# Reading a minibinder's interface with a Thermoproteus DUF192 protein

The target, a DUF192 domain-containing protein from Thermoproteus: MEIYAKCYRDRLRRGLGLMLRRPRPILLIGVNSIHTFLVLEPIWAVFLDERMRVVDVLYLKPWKTHREPRAVHTLELPKEERPPKKGDFLEIVCL

The starting design, an 84-residue minibinder: QSLKDYKYLMKLEKGAIKFVRSVLKEGLPNLSKKKQDKIFKEASKVIKDYFKNNGPKGFFPSKKTKKYYKKFDKIFKKYLEKNQ

The target's site combines a hydrophobic surface, including Leu12, Leu16, Met19, Leu20, Phe37, Leu38, Leu40 and Trp63, with charged residues such as Arg13, Arg21, Arg22 and Glu41. All structures and outcomes here are computed, and none has been confirmed by experiment. Each trial modifies the best design so far, called the parent.

## Trial 1

Q: Is a variant with A16I, G27A, F59V and Y69W expected to keep, gain or lose binding?

A: It is likely to lose binding. In the parent, Ala16 meets target Leu38, Phe59 meets target Trp63, and Tyr69 in helix 4 lies against target Leu20, Arg21, Arg22 and Leu40. The variant cannot be placed reliably, so crowding by the larger side chains is only a possibility.

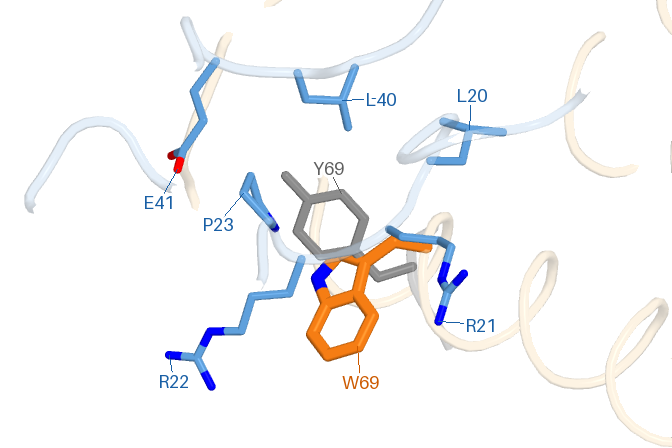
Y69W near target Leu20, Arg21, Arg22 and Leu40, with the old side chain gray, the new one orange and target residues blue. These views use one predicted model apiece and draw its polar contacts as dashes; the description keeps to bonds found in a majority of the models.

## Trial 2

Q: Where does the prediction put Y50I, F51L, F59V and L80Q relative to the parent?

A: Below it. The parent's Tyr50 and Phe51, in helix 3, together cover target Leu38, Leu40 and Trp63, while Leu80 meets target Leu12 and Arg13. Removing three aromatic rings may leave too little hydrophobic cover, though the new pose is uncertain.

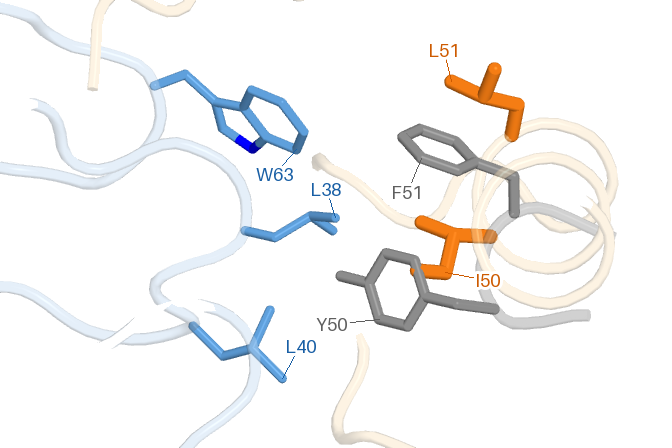
Y50I and F51L, laid onto the parent's pose, with target Leu38, Leu40 and Trp63.

## Trial 3

Q: Are F19P, F72Y and F76H predicted to let the binder engage the target more strongly?

A: No, less strongly, and without a dependable pose. The three original rings contact target Leu12, Leu16, Met19, Leu20 and His35. Proline lacks the backbone NH a helix needs and may disturb the binder's helix 2, but its effect is not isolated.

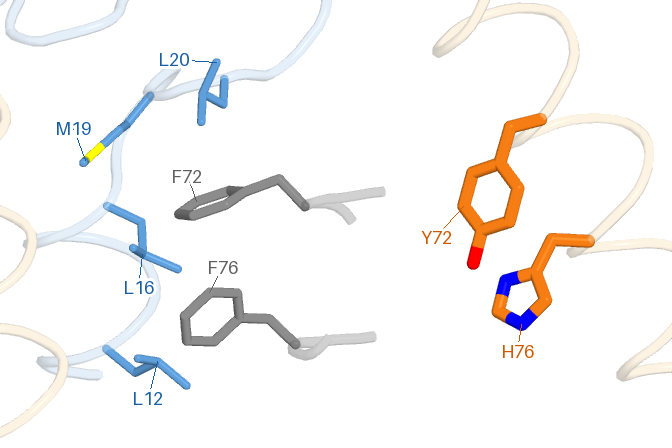
F19P's companion replacements F72Y and F76H, laid onto the parent's pose, with target Leu12, Leu16, Met19 and Leu20.

## Trial 4

Q: Are G58Q, T65D and Y69W together expected to enhance or reduce affinity?

A: They are expected to reduce it. The parent's Gly58 has no lasting contact, but Thr65 and Tyr69 both rest on target Leu40. A charged aspartate would plausibly suit that leucine poorly, although the variant's placement is too doubtful to tell.

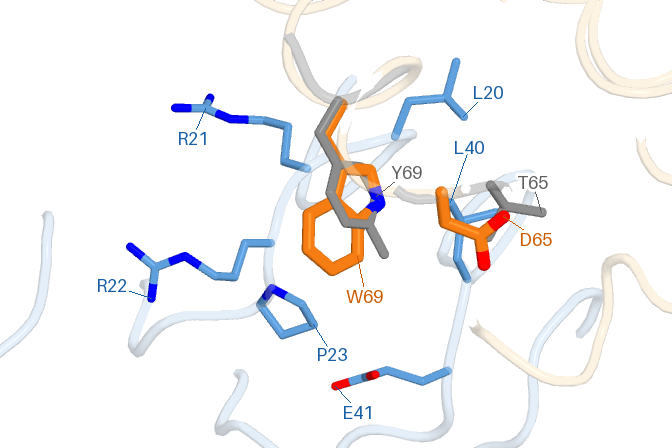
Y69W and T65D with target Leu20, Arg21, Arg22 and Leu40.

## Trial 5

Q: Is the F19Y, K66E, L80I and Q84E variant likely to gain or lose affinity?

A: It is predicted to gain a great deal, and becomes the parent. Tyr19 keeps the old ring's contacts with target Met19 and His35, reaches target Phe37, and adds hydrogen bonds to His35 and the backbone of target Gly15. Glu66 forms a salt bridge with target Arg22, where lysine had no steady partner.

Ile80 still meets target Leu12 and Arg13 but loses a backbone hydrogen bond, and Glu84 only skims the target. The new polar pairings probably drive the gain.

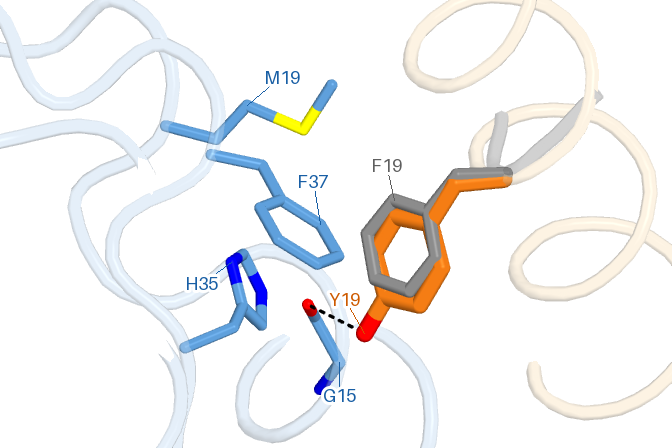
F19Y with target Gly15, Met19, His35 and Phe37.

## Trial 6

Q: Do the predictions support taking Y68F, Y69N and E84N forward?

A: No, they seem to undermine binding severely. The parent's Tyr68 and Glu84 make only glancing contacts, whereas Tyr69 spans target Leu20 to Arg22 and Leu40. Shrinking it to asparagine is the likeliest cause, though no reliable pose confirms this.

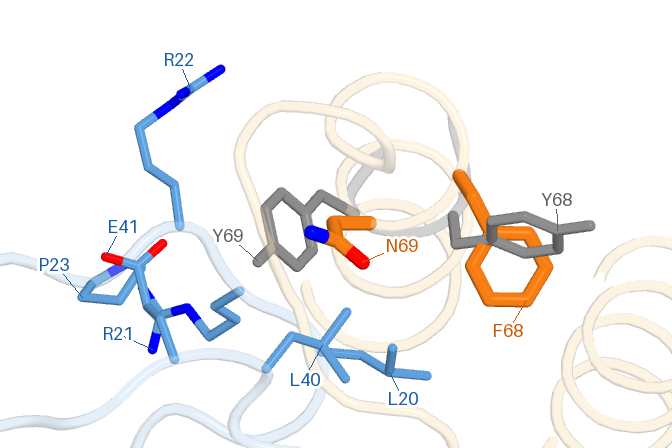
Y69N and Y68F, laid onto the parent's pose, with target Leu20, Arg21, Arg22 and Leu40.

## Trial 7

Q: Should L12N, Y19F and G27A be expected to keep, gain or lose binding?

A: They are likely to lose binding. Binder Phe19 retains contact with target Met19, His35 and Phe37, but both hydrogen bonds vanish with the hydroxyl. Asn12 lets go of target Trp63, while Ala27 settles against target Arg11 and Leu12. The result supports a role for the hydroxyl, though binder Ile47 and Tyr50 also slip off target Leu38.

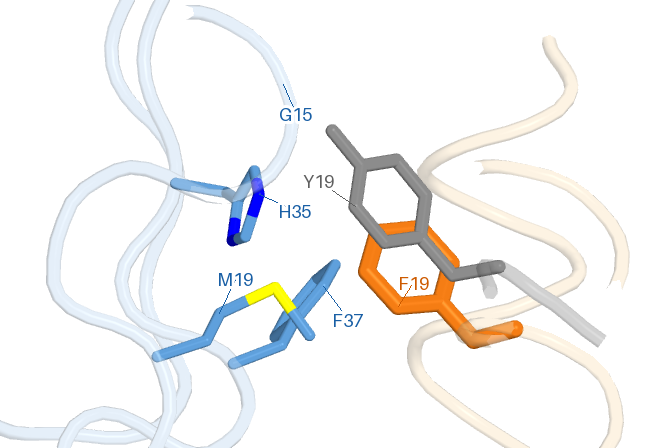
Y19F with target Gly15, Met19, His35 and Phe37.

## Trial 8

Q: Where is the I47W, P56I and F76L variant predicted to land against the parent?

A: Far below it. The parent's Ile47 sits on target Leu38, Pro56 grazes target Trp63, and Phe76 covers target Leu12 and Leu16. Tryptophan may be too bulky at this helix 3 position, but the new arrangement is unresolved.

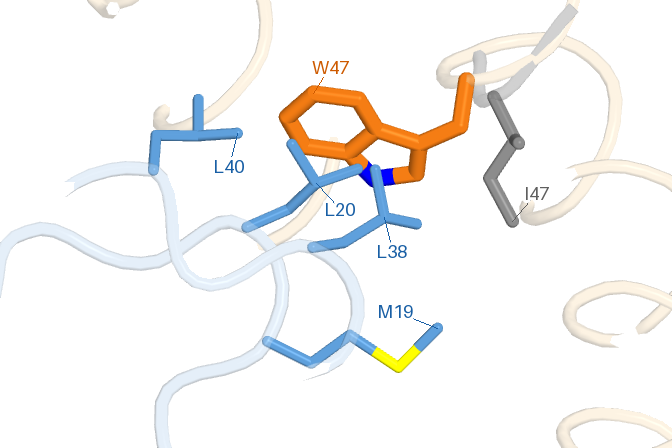
I47W, laid onto the parent's pose, with target Met19, Leu20, Leu38 and Leu40.

## Trial 9

Q: With Y8E, E26R, V46N and F76S, is the binder expected to engage more strongly?

A: No, far less strongly, and it finds no convincing pose. Of the four original residues, only Phe76 makes substantial contact, with target Leu12 and Leu16. Serine may leave that space unfilled, and Arg26 could repel nearby target Arg11.

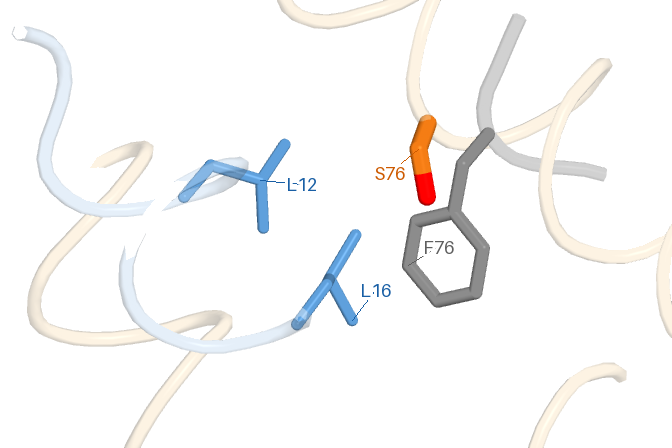
F76S with target Leu12 and Leu16.

## Trial 10

Q: Is the combination L12M, E26D, I47M and F72I expected to raise or lower affinity?

A: It is expected to lower it sharply. The parent's Leu12 touches target Trp63, Ile47 touches target Leu38, and Phe72 lies over target Met19 and Leu20. These replacements stay hydrophobic, so shape may matter, but with no trustworthy pose the cause remains open.

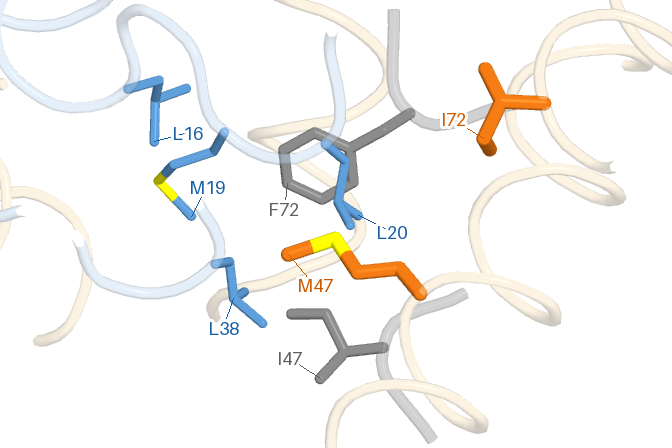
I47M and F72I with target Leu16, Met19, Leu20 and Leu38.

## Trial 11

Q: Are F59M, Y69W, F76I and E81R likely to gain or lose affinity?

A: They are likely to lose much of it, and the binder's position is uncertain. Three contacting rings change at once: Phe59 by target Pro62, Tyr69 by target Leu20 to Arg22, and Phe76 by target Leu12 and Leu16. Arg81 also adds positive charge facing an arginine-rich site, which may contribute.

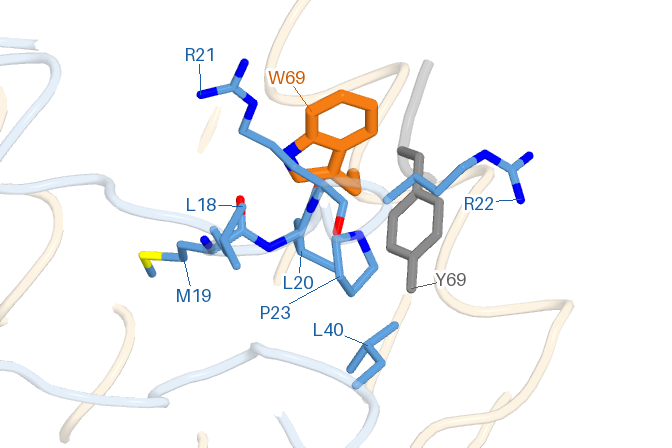
Y69W, laid onto the parent's pose, with target Leu20, Arg21, Arg22 and Leu40.

## Trial 12

Q: Judging by predicted binding, should L12Q, F72W and F76E be kept?

A: Yes, they seem to boost binding, and this variant becomes the parent. Glu76 trades hydrophobic contact with target Leu12 and Leu16 for a salt bridge with target Arg13. Trp72 keeps target Leu20 but leaves Met19, and Gln12 releases target Trp63. Binder Tyr69 also gains a hydrogen bond to target Glu41.

Position 76 evidently need not be hydrophobic. Glutamate offers a negative charge that histidine, leucine, serine and isoleucine did not, though it shares the credit with two other replacements.

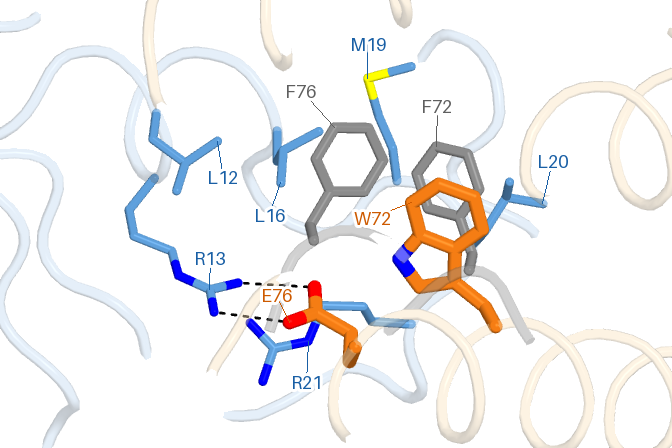
F72W and F76E with target Leu12, Arg13, Leu16, Met19, Leu20 and Arg21.

## Trial 13

Q: Would V23L, L24Q and P56L be expected to keep, gain or lose binding?

A: They are likely to lose binding heavily. Leu23 meets target Leu12, Gly15 and Leu16 just as valine did, Gln24 remains marginal, and Leu56 gains target Trp63. However, binder Tyr19 loses its hydrogen bond to target His35, and Glu76 its salt bridge to target Arg13. The longer side chain at 23 may shift the binder enough to break these pairings.

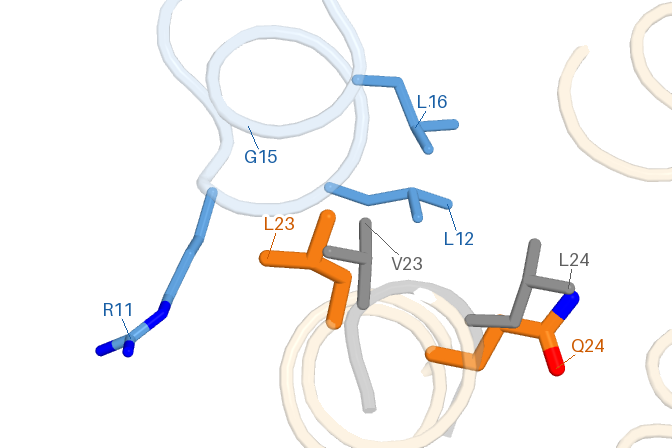
V23L and L24Q with target Arg11, Leu12, Gly15 and Leu16.

## Trial 14

Q: Where do L3Y, E66H, Y69A and E84Y place the design in predicted binding?

A: Far below the parent, with no settled pose. The replacements remove the acids that pair with target Arg22 and Arg13, along with Tyr69's broad contact and its hydrogen bond to target Glu41. Any of these losses could matter, whereas binder Leu3 only brushed target Phe37.

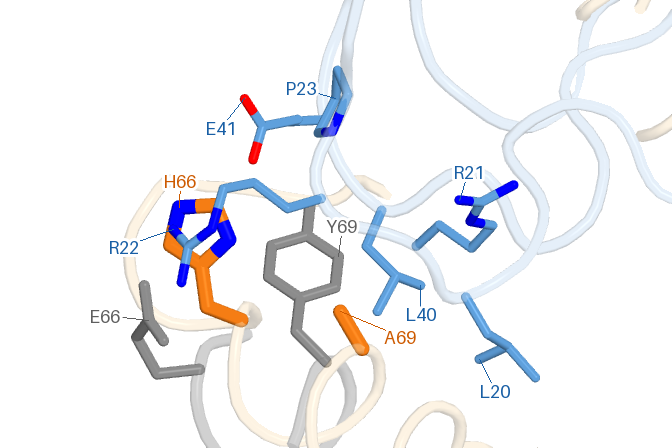
Y69A and E66H, laid onto the parent's pose, with target Leu20, Arg21, Arg22 and Glu41.

## Trial 15

Q: Are N53E, F59S, E81D and E84Q predicted to make the binder engage more strongly?

A: No, about as strongly, so the parent stays. Asp81 takes over Glu84's salt bridge with target Arg13. Gln84 hydrogen-bonds to target Asp10, relieving an encounter between like charges. Ser59 gives up the ring's contacts with target Pro42 and Pro62, and position 53 stays clear of the target. Gains and losses may cancel.

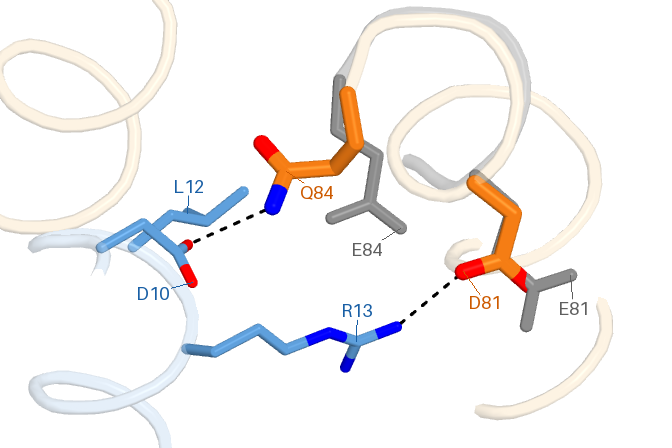
E84Q and E81D with target Asp10, Leu12 and Arg13.

## Trial 16

Q: Is the set K7R, Y50E, F60I and Y69F expected to enhance or reduce affinity?

A: It is expected to reduce it greatly. The parent's Lys7 and Phe60 have no stable contacts. Glu50 puts a charge where tyrosine covered target Leu38 and Leu40, and Phe69 lacks a hydroxyl to offer target Glu41. Both are plausible causes, but the pose is too uncertain to check.

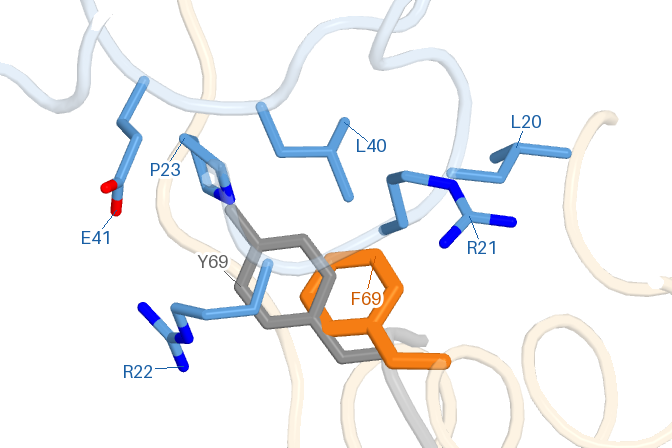
Y69F with target Leu20, Arg21, Arg22 and Glu41.

## Trial 17

Q: Is a binder with L28F, G55W, T65I and Y69W likely to gain or lose affinity?

A: It is likely to lose affinity. Phe28 and Ile65 keep their predecessors' contacts with target Leu12 and Leu40, and Trp55 finds no partner. Trp69 hydrogen-bonds to the backbone of target Arg21 but gives up target Leu20, Leu40 and the hydrogen bond to Glu41. Tyrosine probably fits this spot better, consistent with the other Y69W variants.

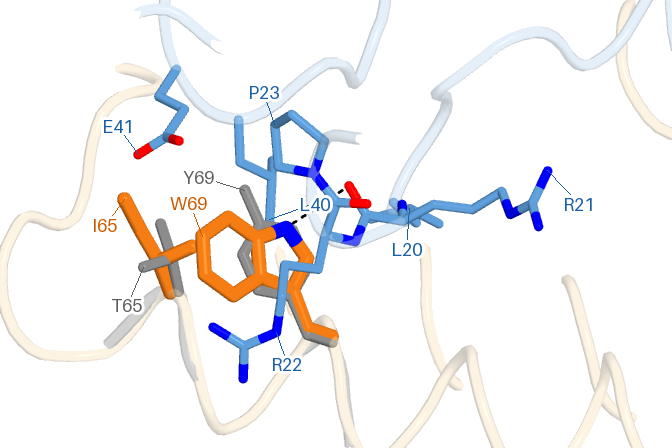
Y69W and T65I with target Leu20, Arg21, Leu40 and Glu41.

## Trial 18

Q: Do S44A, F59S, E81D and E84Q merit keeping on predicted binding?

A: Yes, they seem to boost binding and are carried forward. Asp81 again pairs with target Arg13, and Gln84 with target Asp10. Ser59 leaves the target's prolines but now makes a backbone hydrogen bond to target Trp63, while binder Phe51 regains target Leu38.

This variant differs from trial 15 only in having S44A instead of N53E. Neither position contacts the target, so any effect is indirect. Alanine may stabilize helix 3, or Glu53 may have been a drawback.

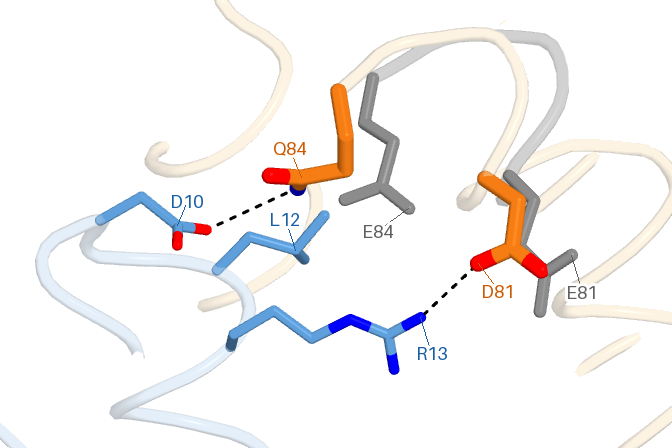
E84Q and E81D with target Asp10, Leu12 and Arg13.

## The resulting design

The best design comes from trial 18 and includes the replacements of trials 5 and 12, with position 84 back to glutamine. It is predicted to bind far better than the start, with a confidently modelled interface.

Its sequence: QSLKDYKYLMKQEKGAIKYVRSVLKEGLPNLSKKKQDKIFKEAAKVIKDYFKNNGPKGSFPSKKTEKYYKKWDKIEKKYIDKNQ

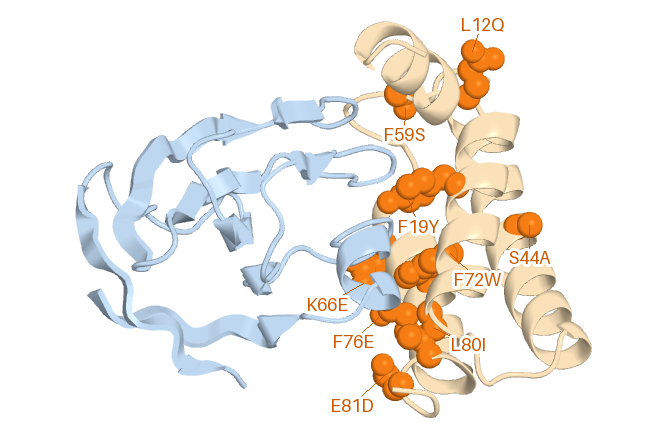
The final complex, with the target pale blue, the binder pale orange and side chains that differ from the start as orange spheres.

## What this target wants from a binder

The predictions favor a hydrophobic center: binder Val23 and Leu28 by target Leu12, and Ile47, Tyr50 and Phe51 over target Leu38. They also favor rings that can hydrogen-bond. Binder Tyr19 bonds to target Gly15 and His35, Tyr69 to target Glu41, and Trp72 to the backbone of target Met19.

Around that center, the favored designs answer the target's arginines with acids: Glu26 for Arg11, Glu66 for Arg22, Glu76 for Arg13 and Arg21, and Asp81 for Arg13. Neutral Gln84 suits target Asp10.

The predictions discourage replacing binder Tyr19 or Tyr69, enlarging Val23 or Ile47, and putting charge against target Leu38 and Leu40. Because every trial combines several replacements, these preferences for individual positions remain inferences.